Side chains at a nanobody interface with PqqD

A tyrosine on a β-strand of the target offers a binder both an aromatic ring to lean against and a backbone to hydrogen bond with. The target is coenzyme PQQ synthesis protein D (PqqD) from Micromonosporaceae, and the binder is a nanobody of 126 residues.

Target sequence: MSEQQTTHRVDRARVVWRQTGQEIVVLDTVGAVYYGLDRSGALLWELLVTGTPESELVARLVRDAPVDPAQARKDVHTFLTELRRHGLLEPV

Starting nanobody: QVQLVESGGGPVEAGGSLRLSCAASGRTSSISFMAWFRQAPGKEREFLSVLLRNGETLSIADSVKGRFTMSRDPAKITVYLQMNGLKPEDTAVYYCAALRMVPLTPLESAESFSDWGQGTQVTVSS

A model of the two together, with the target as the first chain:
């Protein structure tokens, strides 16, 4: 049986963003709220712009942060949870 | 660890001006964003402005737009708040804050900032 994964994607109709140094600044144009993404958040955000499964986000942190896989899974879960809590991702 | 020290507060007559400073020291290379907040007696801390690492003002509260101007000295990691046209309702303790090592955070909420100065009192008399 093949594994199914949700594709997570930035809500491009709602947000705009720009790079500033190694960080990203996101504006929620509906809520009129600015968010900051640090270096690790910016790495993940770039994958989320085009749409990505959670496993790809984890792989990116293991490779480029770097962190061990168990910590990467926790960090990605927390990050995705916060993005959804703030309404920054497309609904699944 | 980062230490923040505000200075430049004091009494001022309505219509007057003050310039606040916030000096950062310690591990300042880890600071991503810096902000100014204020707290009037009996009120929650109010967001005023947030600055990018390069000194650009990202956002400024409507209540002070046109009267307050922010700038940064990158060499000293010192942030300034120039306050013009001061009004009695500007009376508050003014705080500098810094954001570090945060993957995602609202930049205009006091809860987002990890390091705070002690504050400097501004008192505007009529």
């Amino acid at each position: 049986m093949s594994e199914q994964q949700t594709t997570h994607r930035v809500d491009r109709a709602r947000v705009v963003w720009r790079q500033t140094g190694q960080e990203i600044v996101v504006l929620d144009t509906v809520g009129a709220v600015y968010y900051g993404l640090d270096r690790s958040g910016a790495l993940l955000w770039e994958l989320l712009v085009t749409g990505t499964p959670e496993s790809e986000l984890v792989a990116r942190l293991v490779r480029d942060a770097p962190v061990d896989p168990a910590q990467a899974r926790k960090d990605v879960h927390t990050f995705l949870t916060e993005l959804r809590r703030h309404g920054l991702l497309e609904p699944v | 660890q980062v230490q923040l020290v505000e200075s430049g507060g004091g009494p001022v007559e309505a219509g007057g001006s003050l310039r606040l400073s916030c000096a950062a020291s310690g591990r300042t290379s880890s600071i991503s964003f810096m902000a100014w907040f204020r707290q009037a007696p009996g009120k929650e801390r109010e967001f005023l402005s947030v600055l990018l690492r390069n000194g650009e003002t990202l956002s400024i509260a409507d209540s002070v737009k046109g009267r307050f101007t922010m700038s940064r000295d990158p060499a000293k990691i010192t942030v300034y708040l120039q306050m013009n046209g001061l009004k009695p309702e500007d009376t508050a303790v003014y705080y500098c804050a810094a954001l570090r090592m945060v993957p995602l955070t609202p930049l205009e909420s006091a809860e987002s900032f990890s390091d705070w100065g002690q504050g400097t009192q501004v008192t505007v008399s009529s």

Every structure and binding outcome here comes from computation rather than experiment. Numbering is sequential along each chain, not an antibody scheme. The tyrosine is the target's Y34, and the binder's CDR3 runs alongside it and on past Y35, G36, L37 and D38. Each variant carries one binder mutation and is compared with the reference, the best design so far.

After S59A, the binder is predicted to hold the target more loosely than the reference does. This CDR2 position still touches the target's Y34, but the binder's E108 loses its hydrogen bond to the Y34 backbone. The serine hydroxyl may help organize that corner.

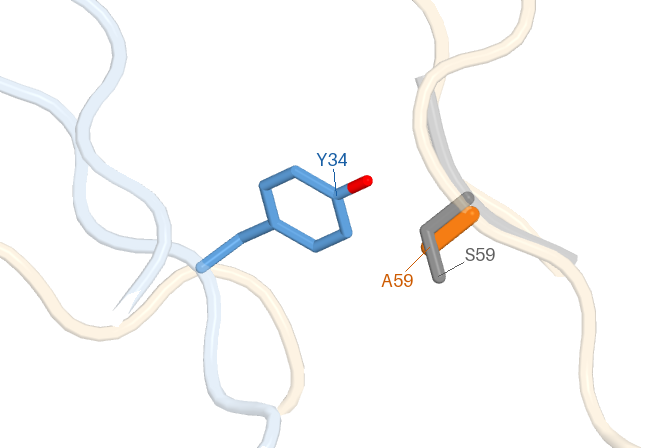
S59A beside target Y34, with the old side chain gray, the new one orange and target residues blue. Only one of the repeated predictions is pictured each time, with dashes for its possible hydrogen bonds; some don't hold up in repeat predictions, and the text doesn't count them.

L58F in the binder greatly weakens predicted binding. Like leucine, the ring lies against the target's V25 and Y34, and the binder's L52 now reaches V25, but the E108 hydrogen bond disappears. Phenylalanine is probably too bulky for this part of CDR2.

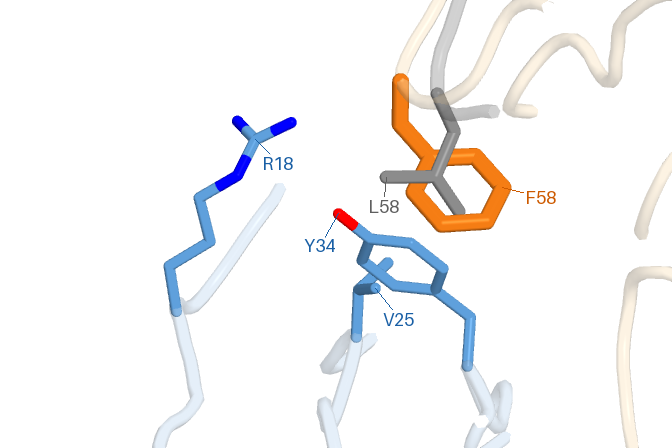
L58F with target R18, V25 and Y34.

With L104Q, predicted affinity declines sharply from the reference. This CDR3 leucine sits among the target's Y35, L37, F79, E82 and L83, between strand and helix. Glutamine loses Y35, and the E108 bond goes too. A polar amide likely fits poorly in such a largely hydrophobic pocket.

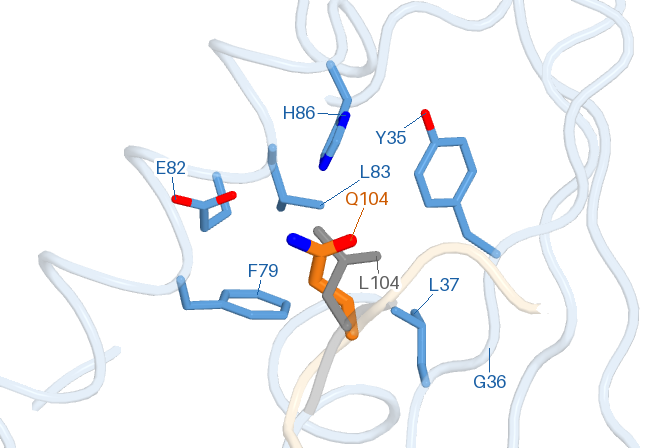
L104Q with target Y35, L37, F79, E82 and L83.

S32H leaves predicted binding level with the reference. In CDR1, histidine keeps serine's hydrogen bond to the target's E23 and also rests against it. Either polar side chain seems to serve, so serine stays.

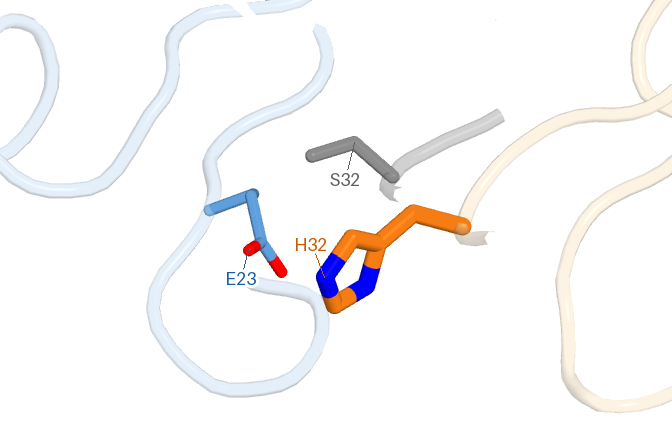
S32H with target E23.

The L107I variant underperforms the reference in predicted binding. In CDR3, isoleucine retains the backbone pairing and contact with the target's Y34 but gives up Y35 and G36. The binder's P103 and E108 also lose hydrogen bonds, to D38 and Y34 respectively. Branching next to the backbone may keep the side chain from lying along the strand.

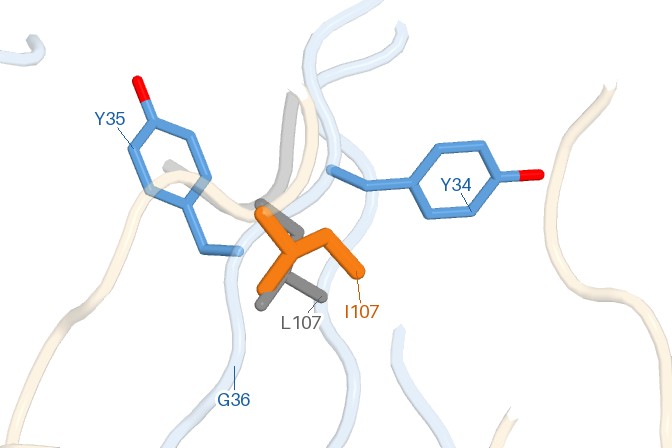
L107I with target Y34, Y35 and G36.

After P103G, the binder is predicted to grip more tightly than the reference. Proline rests on the target's D38 and F79 and pairs with the D38 backbone. Glycine keeps only the pairing but adds a further hydrogen bond to D38, plausibly through the backbone NH that proline lacks. The binder's L104 trades F79 for H86, and its R53 loses a salt bridge to E23. This variant becomes the reference.

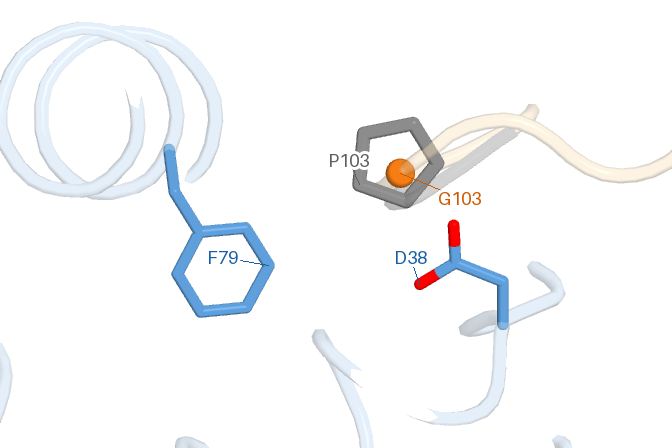
P103G with target D38 and F79.

L107F is predicted to weaken binding greatly. The ring covers the target's Y34, Y35 and G36 and reaches V25, while the binder's L52 gains T20. However, the backbone pairing with Y34 is lost, suggesting that the bulk pries the chains apart.

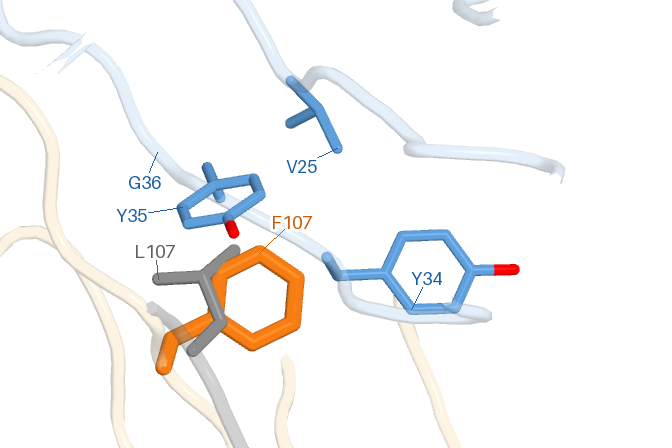
L107F with target V25, Y34, Y35 and G36.

For L107H, predicted affinity falls far below the reference. The model finds no reliable placement for this binder, so its contacts cannot be interpreted. Together, these replacements suggest that the strand suits leucine's particular shape and nonpolar character.

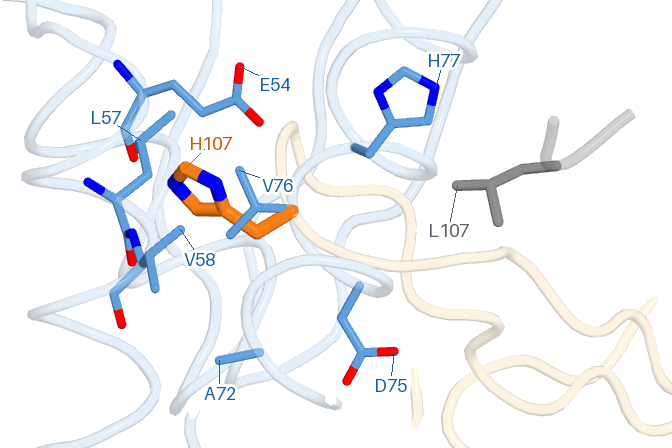
The L107H variant laid onto the earlier design's pose, with target E54, L57, V58, A72, D75, V76 and H77.

E108I sends predicted binding far down. This CDR3 glutamate lies against the target's Y34 and hydrogen bonds to its backbone, whereas isoleucine makes no lasting contact. A hydrocarbon side chain cannot accept that bond, which probably accounts for the loss.

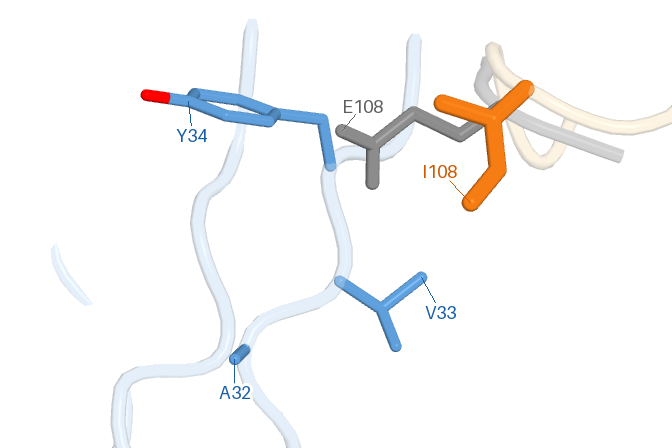
E108I with target A32, V33 and Y34.

The P106Y variant's predicted binding trails the reference. Tyrosine keeps proline's contact with the target's Y35 and adds V33, so the contacts do not explain the decline. Proline's rigidity may help hold CDR3 in shape.

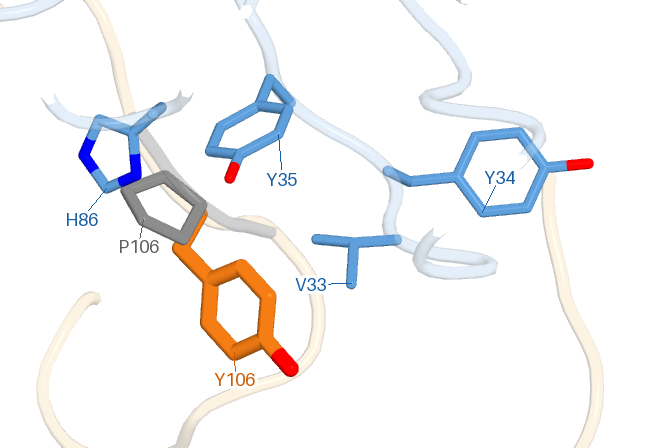
P106Y with target V33, Y34, Y35 and H86.

After N54S, the binder is expected to hold on about as tightly as the reference. This CDR2 asparagine only grazes the target's T20, and serine has no persistent contact, though the binder's L58 gains a backbone hydrogen bond to Y34. The position appears peripheral, and asparagine stays.

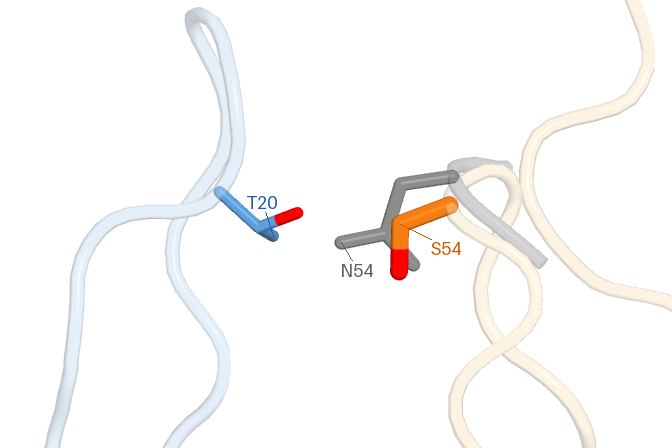
N54S with target T20.

E56Y weakens predicted binding. In CDR2, glutamate forms a salt bridge with the target's R18, while tyrosine finds no stable partner. The opposite charges apparently contribute something that a neutral ring does not replace.

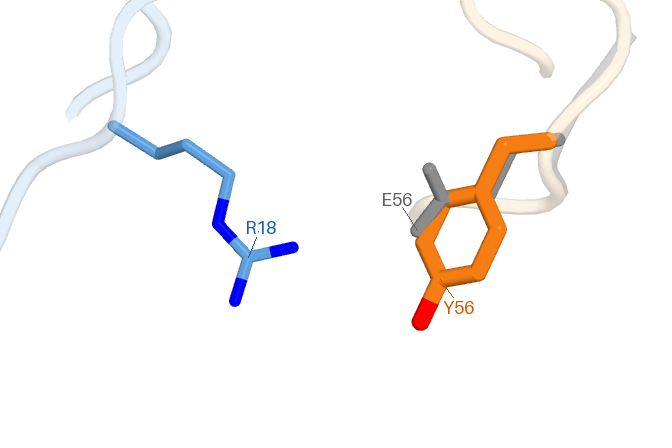
E56Y with target R18.

With M101I, predicted affinity improves on the reference. This CDR3 methionine touches the target's G36, L37 and D38. Isoleucine keeps these and adds E23, and the binder's L58 gains a backbone hydrogen bond to Y34. A compact, branched side chain may sit more snugly here. M101I joins P103G in the reference.

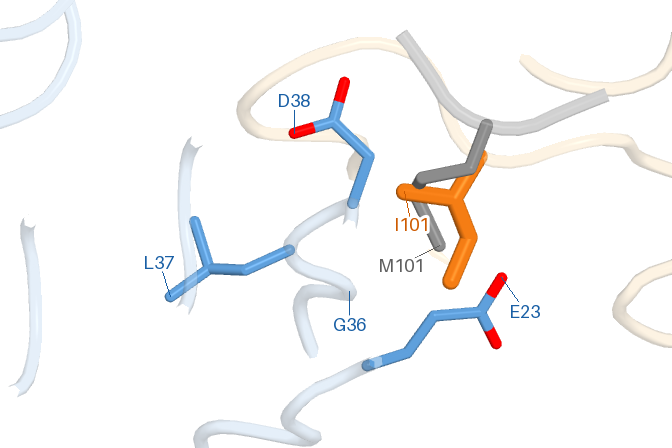
M101I with target E23, G36, L37 and D38.

F33A moves predicted binding up from the reference. The CDR1 ring leans on the target's V25, alanine makes no lasting contact, and the L58 backbone bond is lost. These changes do not explain the gain, although removing the ring might relieve crowding. F33A is carried forward.

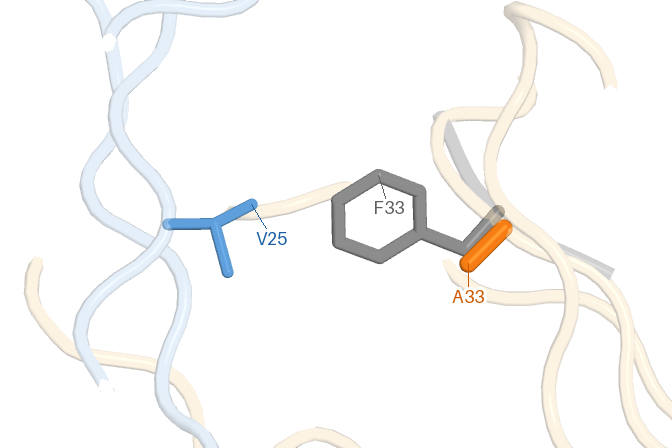
F33A with target V25.

The L58V variant parallels the reference in predicted binding. Valine gives up the target's V25 but keeps Y34 and forms a backbone hydrogen bond to it. The position seems to tolerate a smaller aliphatic residue better than an aromatic one. Leucine stays.

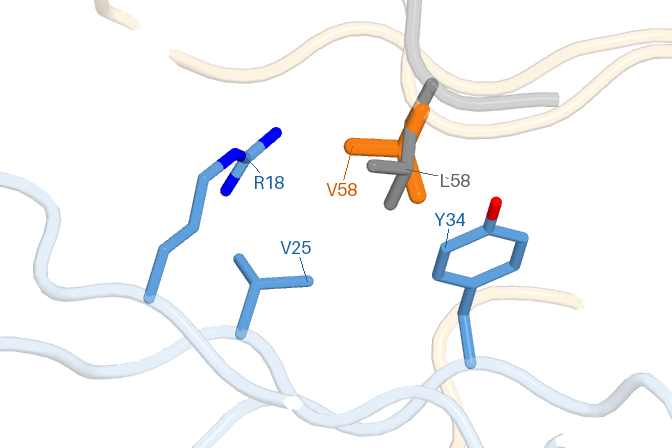
L58V with target R18, V25 and Y34.

After I101P, the binder's predicted hold is far looser than the reference's. Proline leaves the target's G36 and L37 and only brushes E23 and D38. The binder's E108 also loses both its bond and its contact with Y34, so the constrained backbone may distort CDR3 well beyond the mutation.

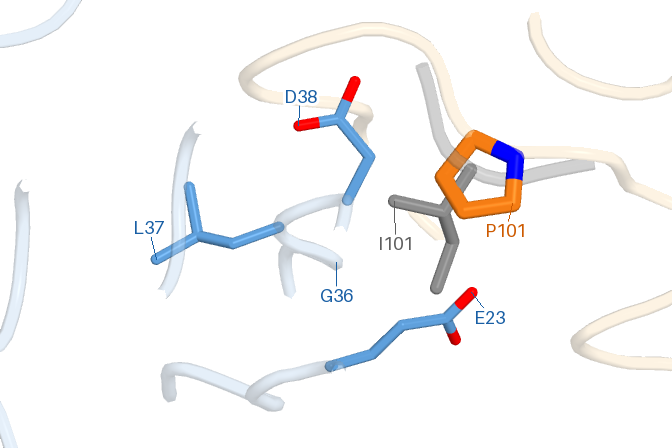
I101P with target E23, G36, L37 and D38.

I101V leaves predicted binding essentially unchanged. Valine touches the same target residues, E23, G36, L37 and D38, suggesting that the branched shape matters more than the extra carbon. Isoleucine is retained.

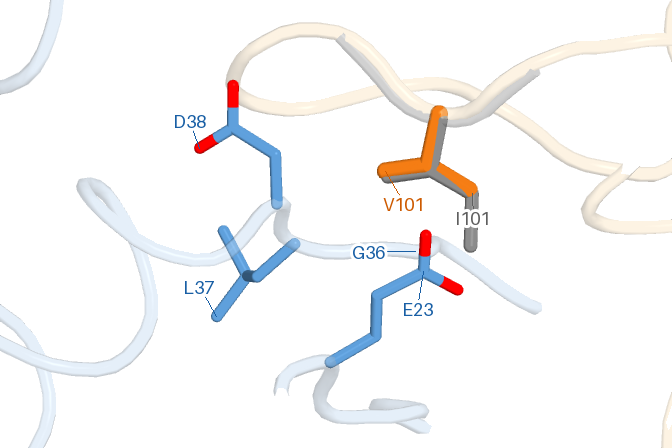
I101V with target E23, G36, L37 and D38.

With V102A, predicted affinity shows no real departure from the reference. Both side chains merely skim the target's D38, so this CDR3 position probably contributes little directly. Valine stays.

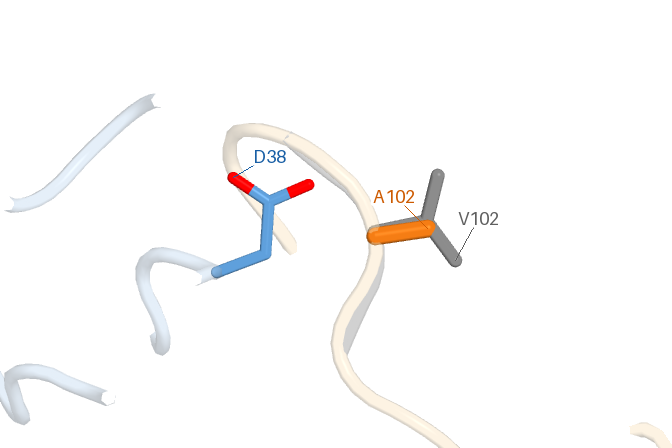
V102A with target D38.

L104G brings predicted binding far below the reference. Leucine now nestles among the target's Y35, L37, E82, L83, H86 and L88, whereas glycine has only faint contact with G36 and L37. The binder shifts on the target, and its E108 no longer rests on Y34. As with glutamine, the likely cause is the loss of a hydrophobic anchor.

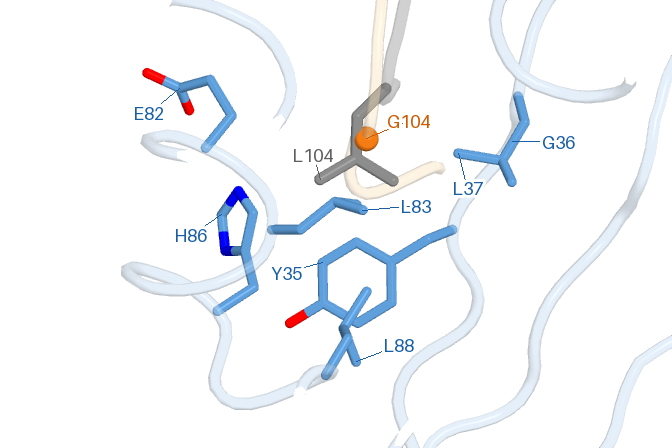
L104G with target Y35, G36, L37, E82, L83, H86 and L88.

The best design overall is F33A+M101I+P103G. It is predicted to bind far better than the starting nanobody, and its interface is modelled with confidence.

Final sequence: QVQLVESGGGPVEAGGSLRLSCAASGRTSSISAMAWFRQAPGKEREFLSVLLRNGETLSIADSVKGRFTMSRDPAKITVYLQMNGLKPEDTAVYYCAALRIVGLTPLESAESFSDWGQGTQVTVSS

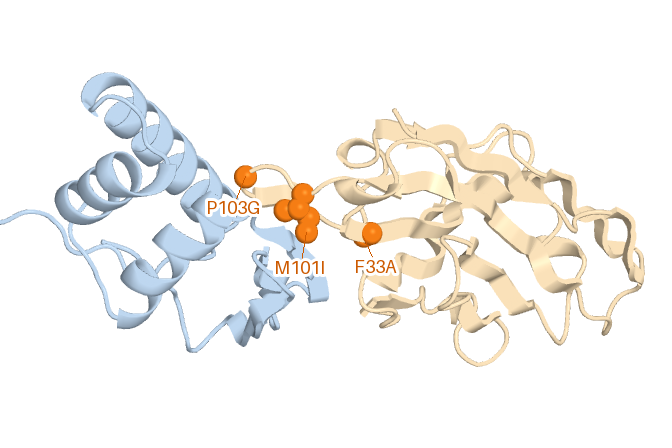
The final complex, with the target pale blue, the binder pale orange and the side chains that differ from the start as orange spheres.

The predictions favor a binder whose CDR3 pairs with the target's backbone, G103 with D38, T105 with G36 and L107 with Y34. Along that stretch they favor isoleucine or valine at 101, glycine at 103, leucine at 104 to fill the pocket between strand and helix, proline at 106, leucine at 107, and glutamate at 108 to bond with the Y34 backbone.

Around this core, they favor the binder's E56 opposite the target's R18, leucine or valine at 58 and serine at 59 beside Y34, and alanine over phenylalanine at 33. Positions 32, 54 and 102 tolerate the replacements tried. They disfavor aromatic rings at 56, 58, 106 and 107, isoleucine at 107 or 108, proline at 101, and a polar or absent side chain at 104. On this target, extra contacts appear to matter less than keeping the pocket filled and the backbone pairing intact.